Designing a minibinder against a DUF2513 domain

How does a small protein hold on to an exposed strand? The site on this target, a DUF2513 domain-containing protein from an unclassified Mesorhizobium, offers backbone groups for hydrogen bonding, with greasy side chains lying close to acidic and basic ones. A binder has to suit them all at once. The structures and binding effects here all come from computation, with no laboratory measurement behind them.

The target sequence is: MFAICASNSLCSLCQLCRLQRVFRIRRLRWLRHIQMKRDPDLIRKLLLRFEKTEEIRLSRPDLATDGYSEEQVRLHLDLLEEKGWLDHHIVQMGMTRFDTGYRPTHDGYDFLDSVRDPQIWEKTKQGARKVGALSLDVLSDIAKGIIKKRIADLSGVEVEF

The starting binder, 63 residues long, is: DPRRRLRMEVTADGITATATVELVGDGLRSTRPTPDWEAVFAALGEEKRRAYRAAALEILRNL

At the start, the binder's first strand pairs with the target's strand at R97 and D99. The binder's second helix covers target V91, M93, T96 and F98, and its N-terminal end lies by the target's acidic E54 and E55. Each trial edits the running best, initially this design, and is compared with it.

Trial 1. Do R7->S and I59->V together disrupt the binder's association with the target?

Prediction: Yes, association is disrupted, and no reliable bound arrangement emerges. Binder R7, in the strand, rests on target P61 and pairs its backbone with D99. Binder I59, in the helix, touches target V91 and F98. Both replacements are smaller, so lost packing is a plausible cause, though either edit could be responsible.

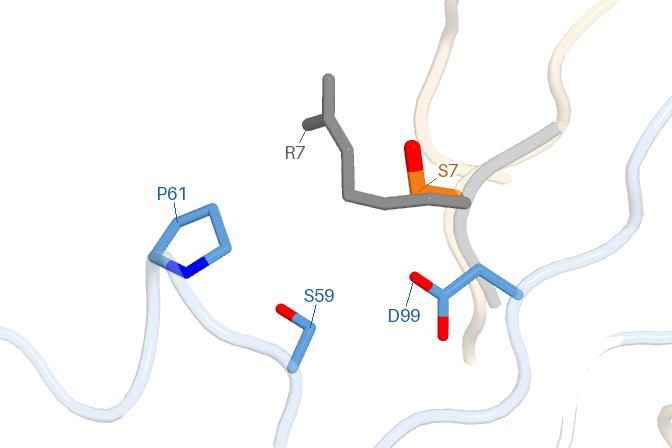
R7->S beside target S59, P61 and D99, with the old side chain gray, the new one orange and target residues blue. Here and below, any dashes link polar atoms that lie close in one sampled model; the text follows the consensus of the predictions, so the two can differ.

Trial 2. Does the pair R5->K and E9->R raise, lower or preserve binding?

Prediction: It lowers it, leaving the binder's placement uncertain. In the running best, binder R5 forms salt bridges with target E55 and D62, and binder E9 forms one with target R97. Lysine keeps its position positive, whereas arginine at 9 reverses a charge, which may be the greater disturbance.

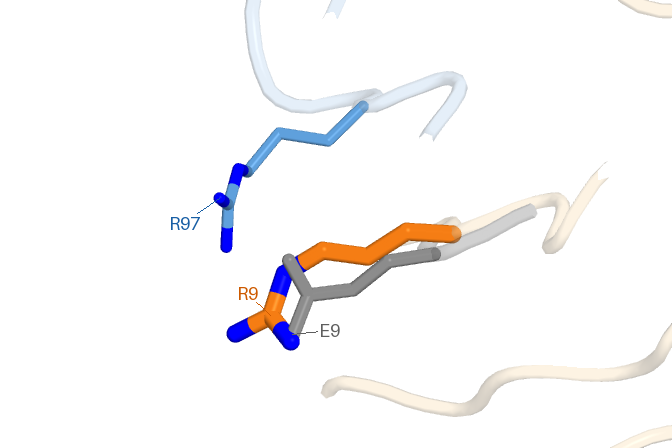
E9->R with target R97.

Trial 3. Does L6->A hurt binding?

Prediction: No, binding is essentially unchanged. Binder L6 lies against target F98 and T100, and alanine keeps only T100. Elsewhere, binder Y52 lets go of target M93 and F98, while binder I59 reaches M93 and binder R3 gains a backbone hydrogen bond to target E55. These shifts may offset one another. The starting design remains the running best.

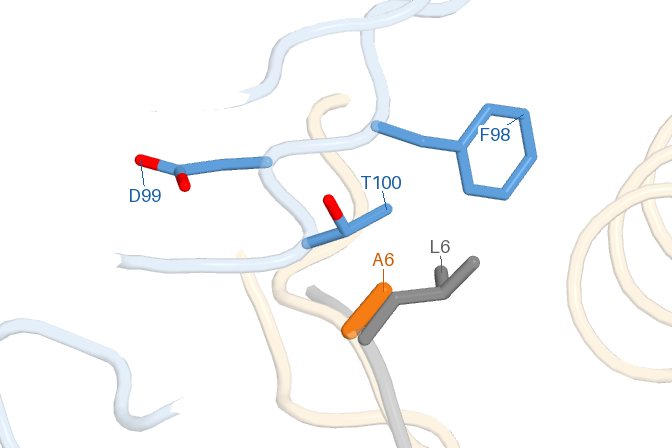
L6->A with target F98, D99 and T100.

Trial 4. Would you expect R7->D with Y52->F to help this binder engage the target?

Prediction: No, they should hinder engagement, and the complex has no dependable geometry. Aspartate puts a short acidic group where binder R7 lay on target P61, near the acidic D99. Phenylalanine removes the hydroxyl from binder Y52, which covers target M93, T96 and F98. Either change could carry the cost.

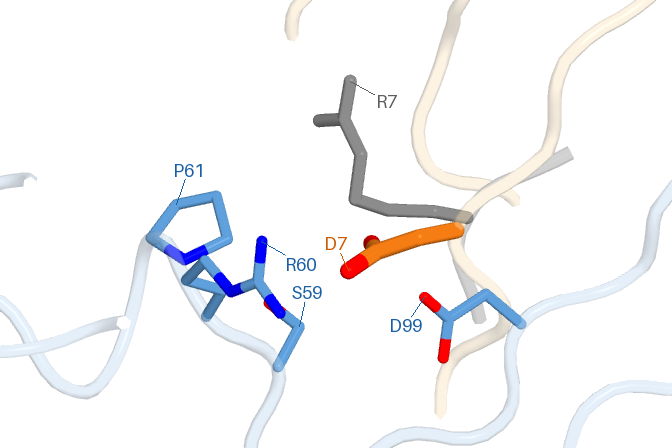
R7->D with target S59, R60, P61 and D99.

Trial 5. How does predicted affinity change with R3->N and R5->A?

Prediction: It holds steady, although the binder shifts on the target. Binder R3, in the N-terminal loop, only grazes target E55, and asparagine settles against target I56 instead. Alanine at 5 gives up the salt bridges to target E55 and D62. They appear dispensable here, perhaps because exposed charges are already well served by water.

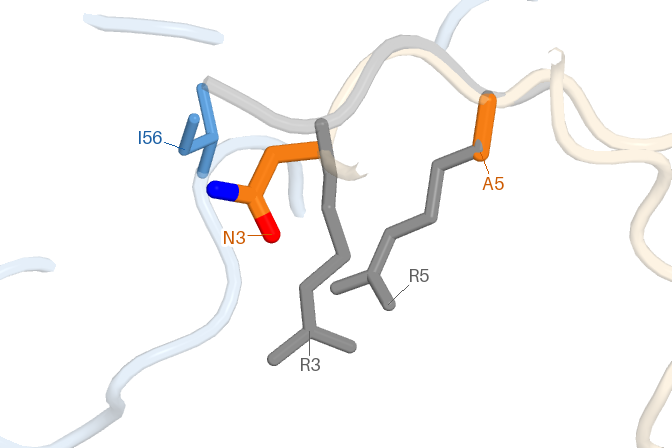
R5->A and R3->N with target I56.

Trial 6. Is R3->H a good idea or a bad idea for binding?

Prediction: Neither, really, as binding stays about level. The binder's arginine brushes target E55, and histidine brushes E54 and E55. Exchanging one glancing contact for another seems to matter little.

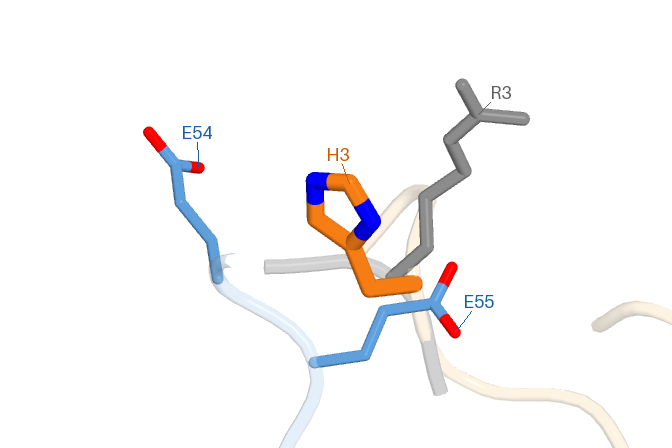
R3->H with target E54 and E55.

Trial 7. Do L6->Q and M8->R disrupt association?

Prediction: Yes, association is disrupted, with no trustworthy placement of the binder. Binder L6 and M8 share one face of the strand, L6 against target F98 and T100, M8 against T96 and F98. Polar groups here would probably lose water without finding partners. Alanine is tolerated at 6, which casts suspicion on M8->R without clearing glutamine.

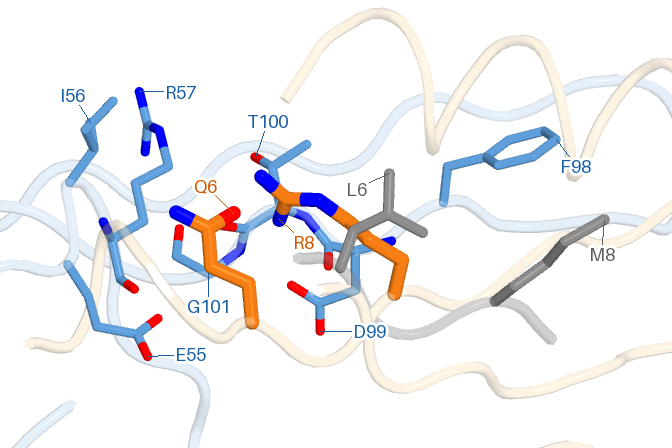
L6->Q and M8->R with target residues including I56, F98, D99 and T100.

Trial 8. Do R5->Q and V10->F raise, lower or preserve binding?

Prediction: They preserve it. Glutamine at binder position 5 makes only faint contact with its former salt-bridge partners, and binder R3 takes up target E55. Phenylalanine at 10 presses on target T96, which valine hardly reached, but binder M8 loses T96 and binder T11 loses target M95. Contacts seem to be redistributed with no net gain.

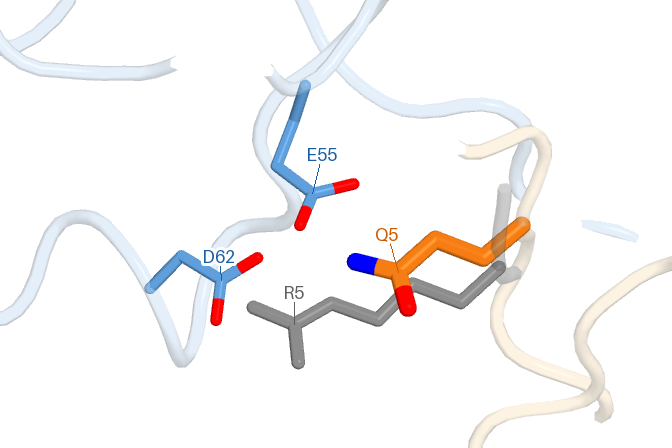
R5->Q with target E55 and D62.

Trial 9. Does combining P2->Y with M8->H hurt binding?

Prediction: Yes, it hurts, and the bound position becomes doubtful. Binder P2 sits against target E54, and binder M8 against T96 and F98. Histidine is stiffer and more polar than methionine, so the result fits a need for a pliable, greasy residue at 8. The tyrosine could also contribute.

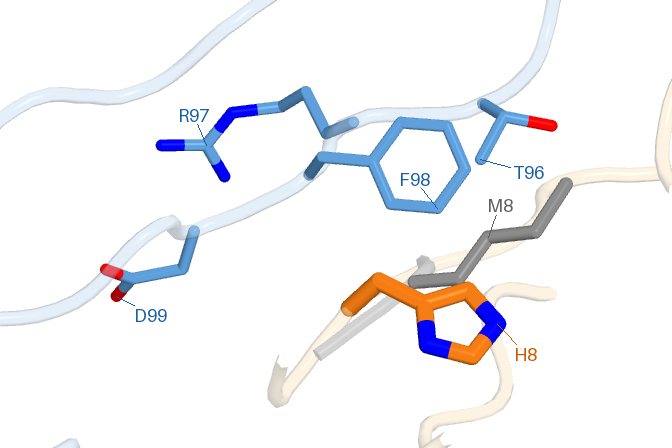
M8->H with target T96, R97, F98 and D99.

Trial 10. Would you expect P2->K and R4->L to help engagement?

Prediction: No, engagement seems unaffected. Lysine at binder position 2 leans on target I56, where proline leaned on E54. Binder R4 only skims target I56, and leucine finds no lasting contact. Neither original side chain appears essential.

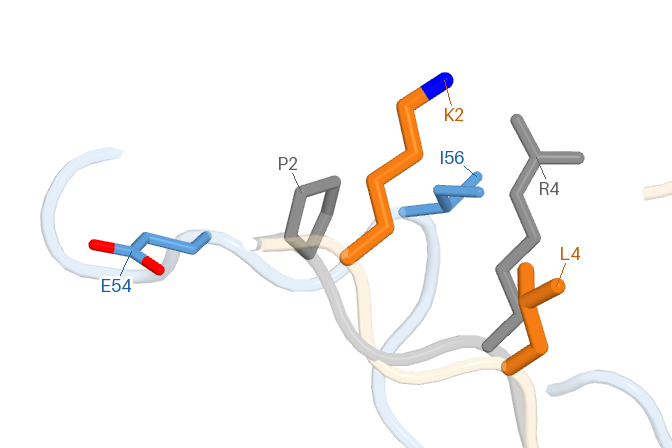
P2->K and R4->L with target E54 and I56.

Trial 11. What happens to predicted affinity with R7->W?

Prediction: It rises greatly. Binder R7 rests only on target P61, whereas tryptophan spreads across R60, P61 and D99 and keeps the backbone bond to D99. A broad, flat ring suits proline and the hydrocarbon parts of charged side chains, which likely explains the gain and fits the earlier losses involving small serine and aspartate. Binder T11 and Y52 also gain hydrogen bonds to the backbones of target M95 and M93, respectively, though binder M8 slips off T96. This variant becomes the running best.

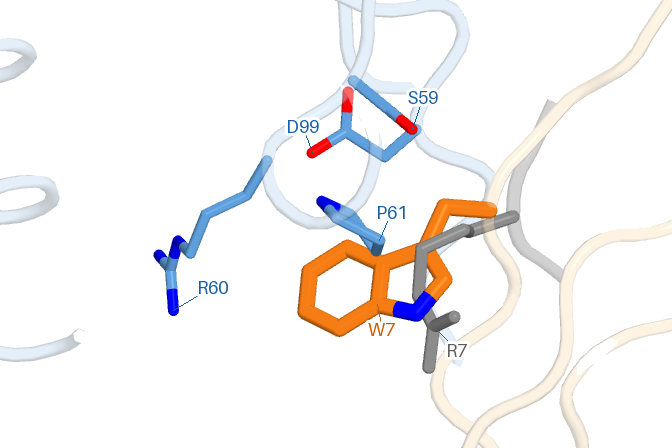
R7->W with target S59, R60, P61 and D99.

Trial 12. A56->R: good idea or bad idea?

Prediction: Bad idea, as binding drops sharply and no credible complex forms. Binder A56 points from the helix onto target F98. Arginine presumably forces a long, charged side chain into a snug nonpolar contact.

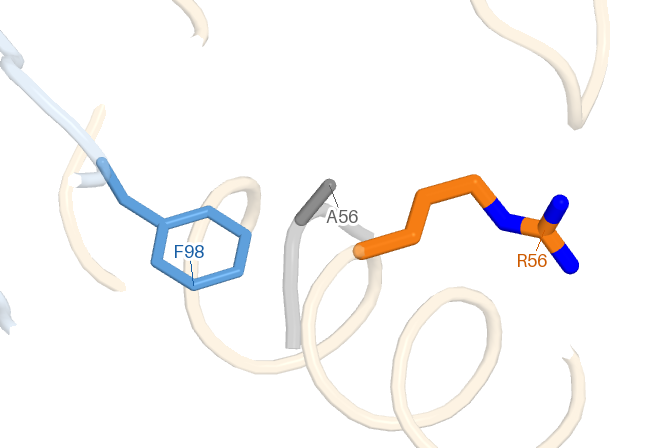
Binder A56->R with target F98.

Trial 13. Do E9->R and A56->I disrupt association?

Prediction: Yes, severely, and the binder's position is unresolved. Arginine at 9 removes the binder's salt bridge to target R97, while isoleucine adds bulk where binder A56 meets target F98. With no dependable structure, neither contribution can be read off.

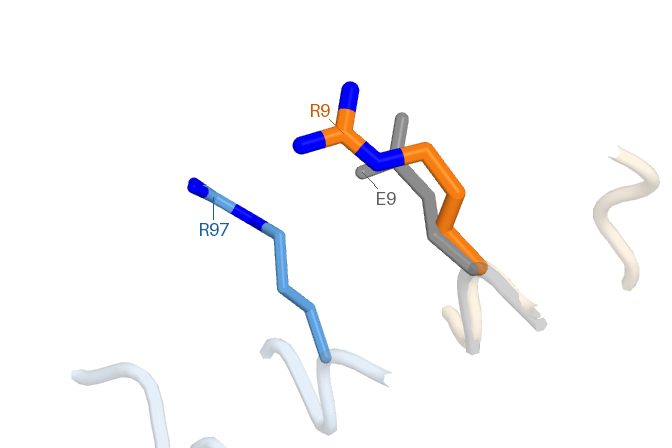
E9->R with target R97.

Trial 14. Does E9->R alone raise, lower or preserve binding?

Prediction: It lowers it. Binder residue 9 still pairs its backbone with target R97 and lies along that side chain, but opposite charges have become like charges. Binder T11 also loses its hydrogen bond to the target's M95 backbone. Repulsion and that lost bond are reasonable explanations.

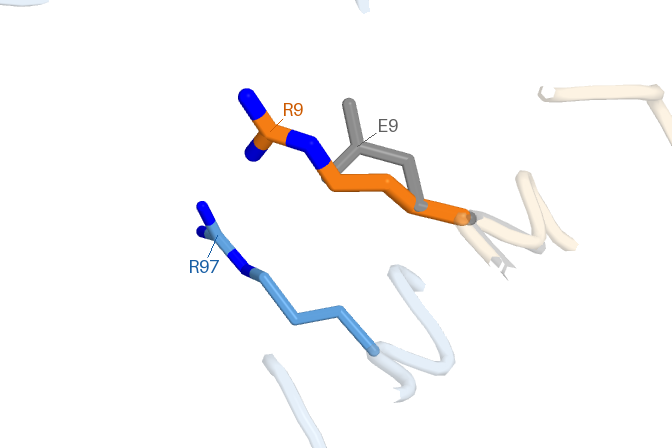
The single edit E9->R with target R97.

Trial 15. Does E9->R together with T11->P hurt binding?

Prediction: No, it helps. Binder R9 keeps its backbone pairing with target R97, despite sitting near the positive charges of R60 and R97. Proline at 11 still touches target M95, without threonine's hydrogen bond. Binder M8 regains target T96, and binder Y52 moves its hydrogen bond from the target's M93 backbone to T96.

Since E9->R alone is a loss, proline makes the difference in this setting, perhaps by stiffening the strand so that it seats better. Whether it would do as well beside E9 is untested. Both edits enter the running best.

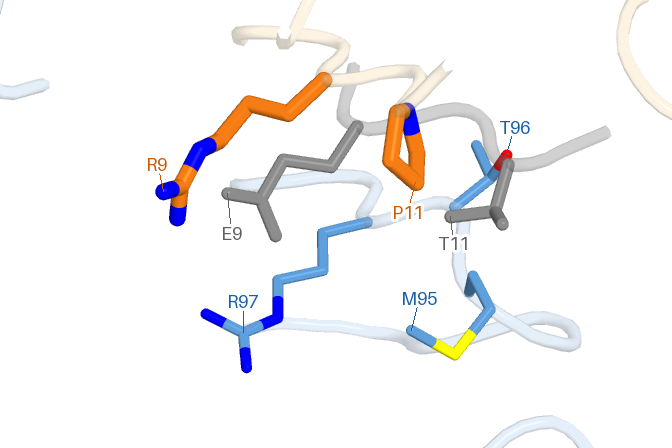
E9->R and T11->P with target M95, T96 and R97.

Trial 16. Would you expect D1->Q and A56->I to help engagement?

Prediction: Yes, they should help. Binder D1 scarcely meets target E54, whereas glutamine makes a backbone hydrogen bond to it and removes a negative charge near an acidic loop. Isoleucine at binder position 56 keeps alanine's contact with target F98 and offers more nonpolar surface. The credit cannot be divided, and A56->I is also part of the heavy loss in trial 13, so its value may depend on its surroundings. Both edits are carried forward.

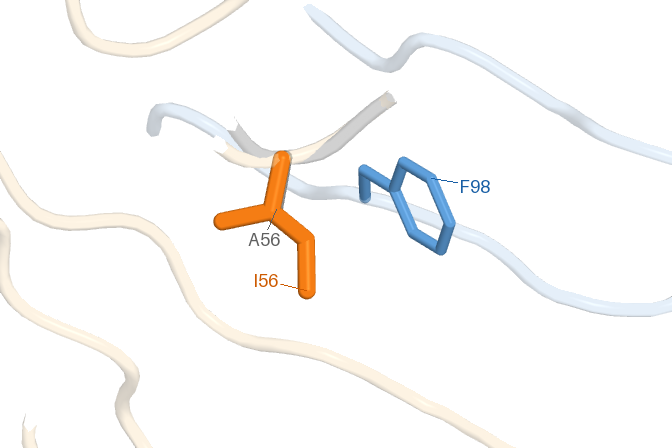
Binder A56->I with target F98.

Trial 17. How does predicted affinity respond to I59->V?

Prediction: It falls steeply. Valine at binder position 59 still touches target V91 and F98, so the local contacts do not explain the drop. The losses are along the binder's strand: M8 leaves target T96, R9 loses its backbone pairing with R97, and P11 leaves M95. Isoleucine's extra carbon may help set the helix and strand at the spacing the target requires.

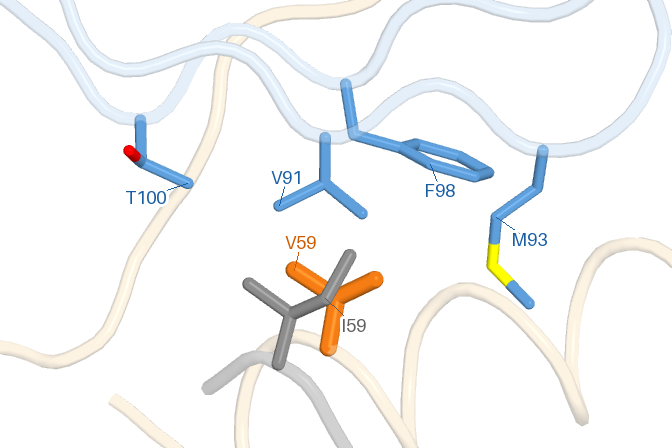
Binder I59->V with target V91, M93, F98 and T100.

Trial 18. Are R3->I and Y52->W a good idea or a bad idea?

Prediction: A bad idea, with a large drop in binding and no convincing bound structure. In the running best, binder R3 holds target E55 through packing, a backbone hydrogen bond and a salt bridge, and isoleucine cannot supply the charge. Binder Y52 covers target M93, T96 and F98 and hydrogen bonds to T96. Tryptophan lacks its hydroxyl and may crowd that space. Either edit, or both, could be at fault.

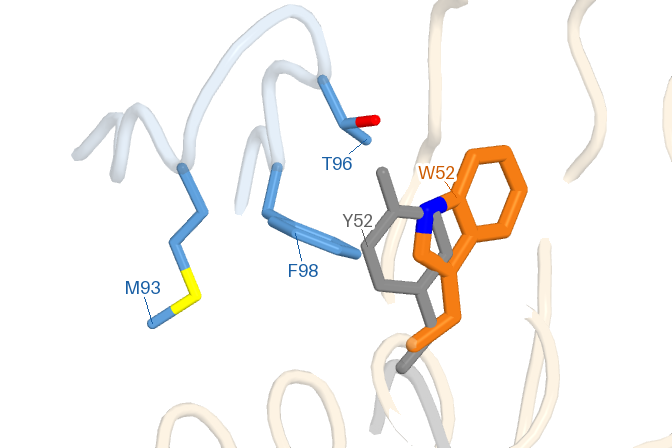
Y52->W with target M93, T96 and F98.

Trial 19. Do Q1->M and R3->Y disrupt association?

Prediction: Yes, association is weakened. Methionine at binder position 1 drifts free of the target, losing the bond to E54. Tyrosine at 3 keeps the packing and backbone bond with target E55, but not the salt bridge. Polar contacts with this loop may matter more now than in the starting design, though the two edits cannot be separated.

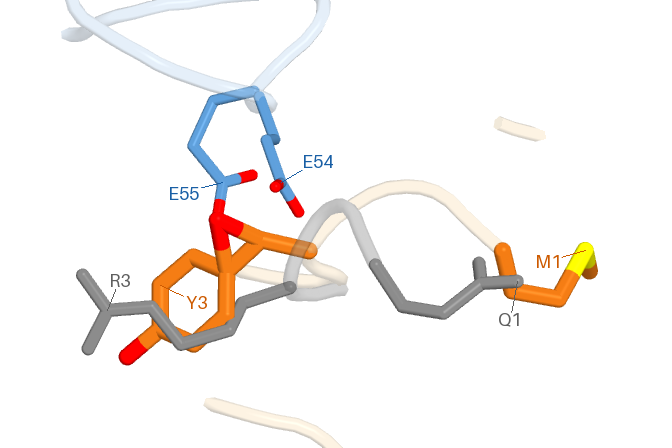
R3->Y and Q1->M with target E54 and E55.

The best design overall is the one from trial 16, carrying D1->Q, R7->W, E9->R, T11->P and A56->I. It is predicted to bind far better than the start, with a confidently modelled interface.

Its sequence is: QPRRRLWMRVPADGITATATVELVGDGLRSTRPTPDWEAVFAALGEEKRRAYRAAILEILRNL

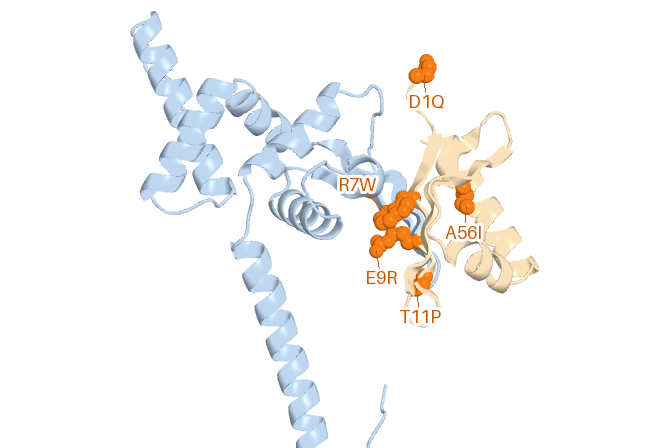
The whole final complex, with the target pale blue, the binder pale orange and side chains that differ from the start as orange spheres.

So what does this target want from a binder? The predictions favor a strand whose positions 7 and 9 pair with the backbone of target D99 and R97, with a broad aromatic side chain at 7 covering target R60 and P61. Around target F98 they favor nonpolar packing, with isoleucine at binder position 59 and, on evidence from paired edits only, methionine at 8 and tyrosine at 52. Binder position 56 suits alanine or, in the later design, isoleucine. Proline at 11, against target M95, works alongside R9, and binder Q1 and R3 make useful-looking polar partners for target E54 and E55. Binder positions 2, 4, 5, 6 and 10 allow some variation, at least in the starting design.

The predictions argue against putting charge next to target F98, shortening binder I59, or placing arginine opposite target R97 without the accompanying proline.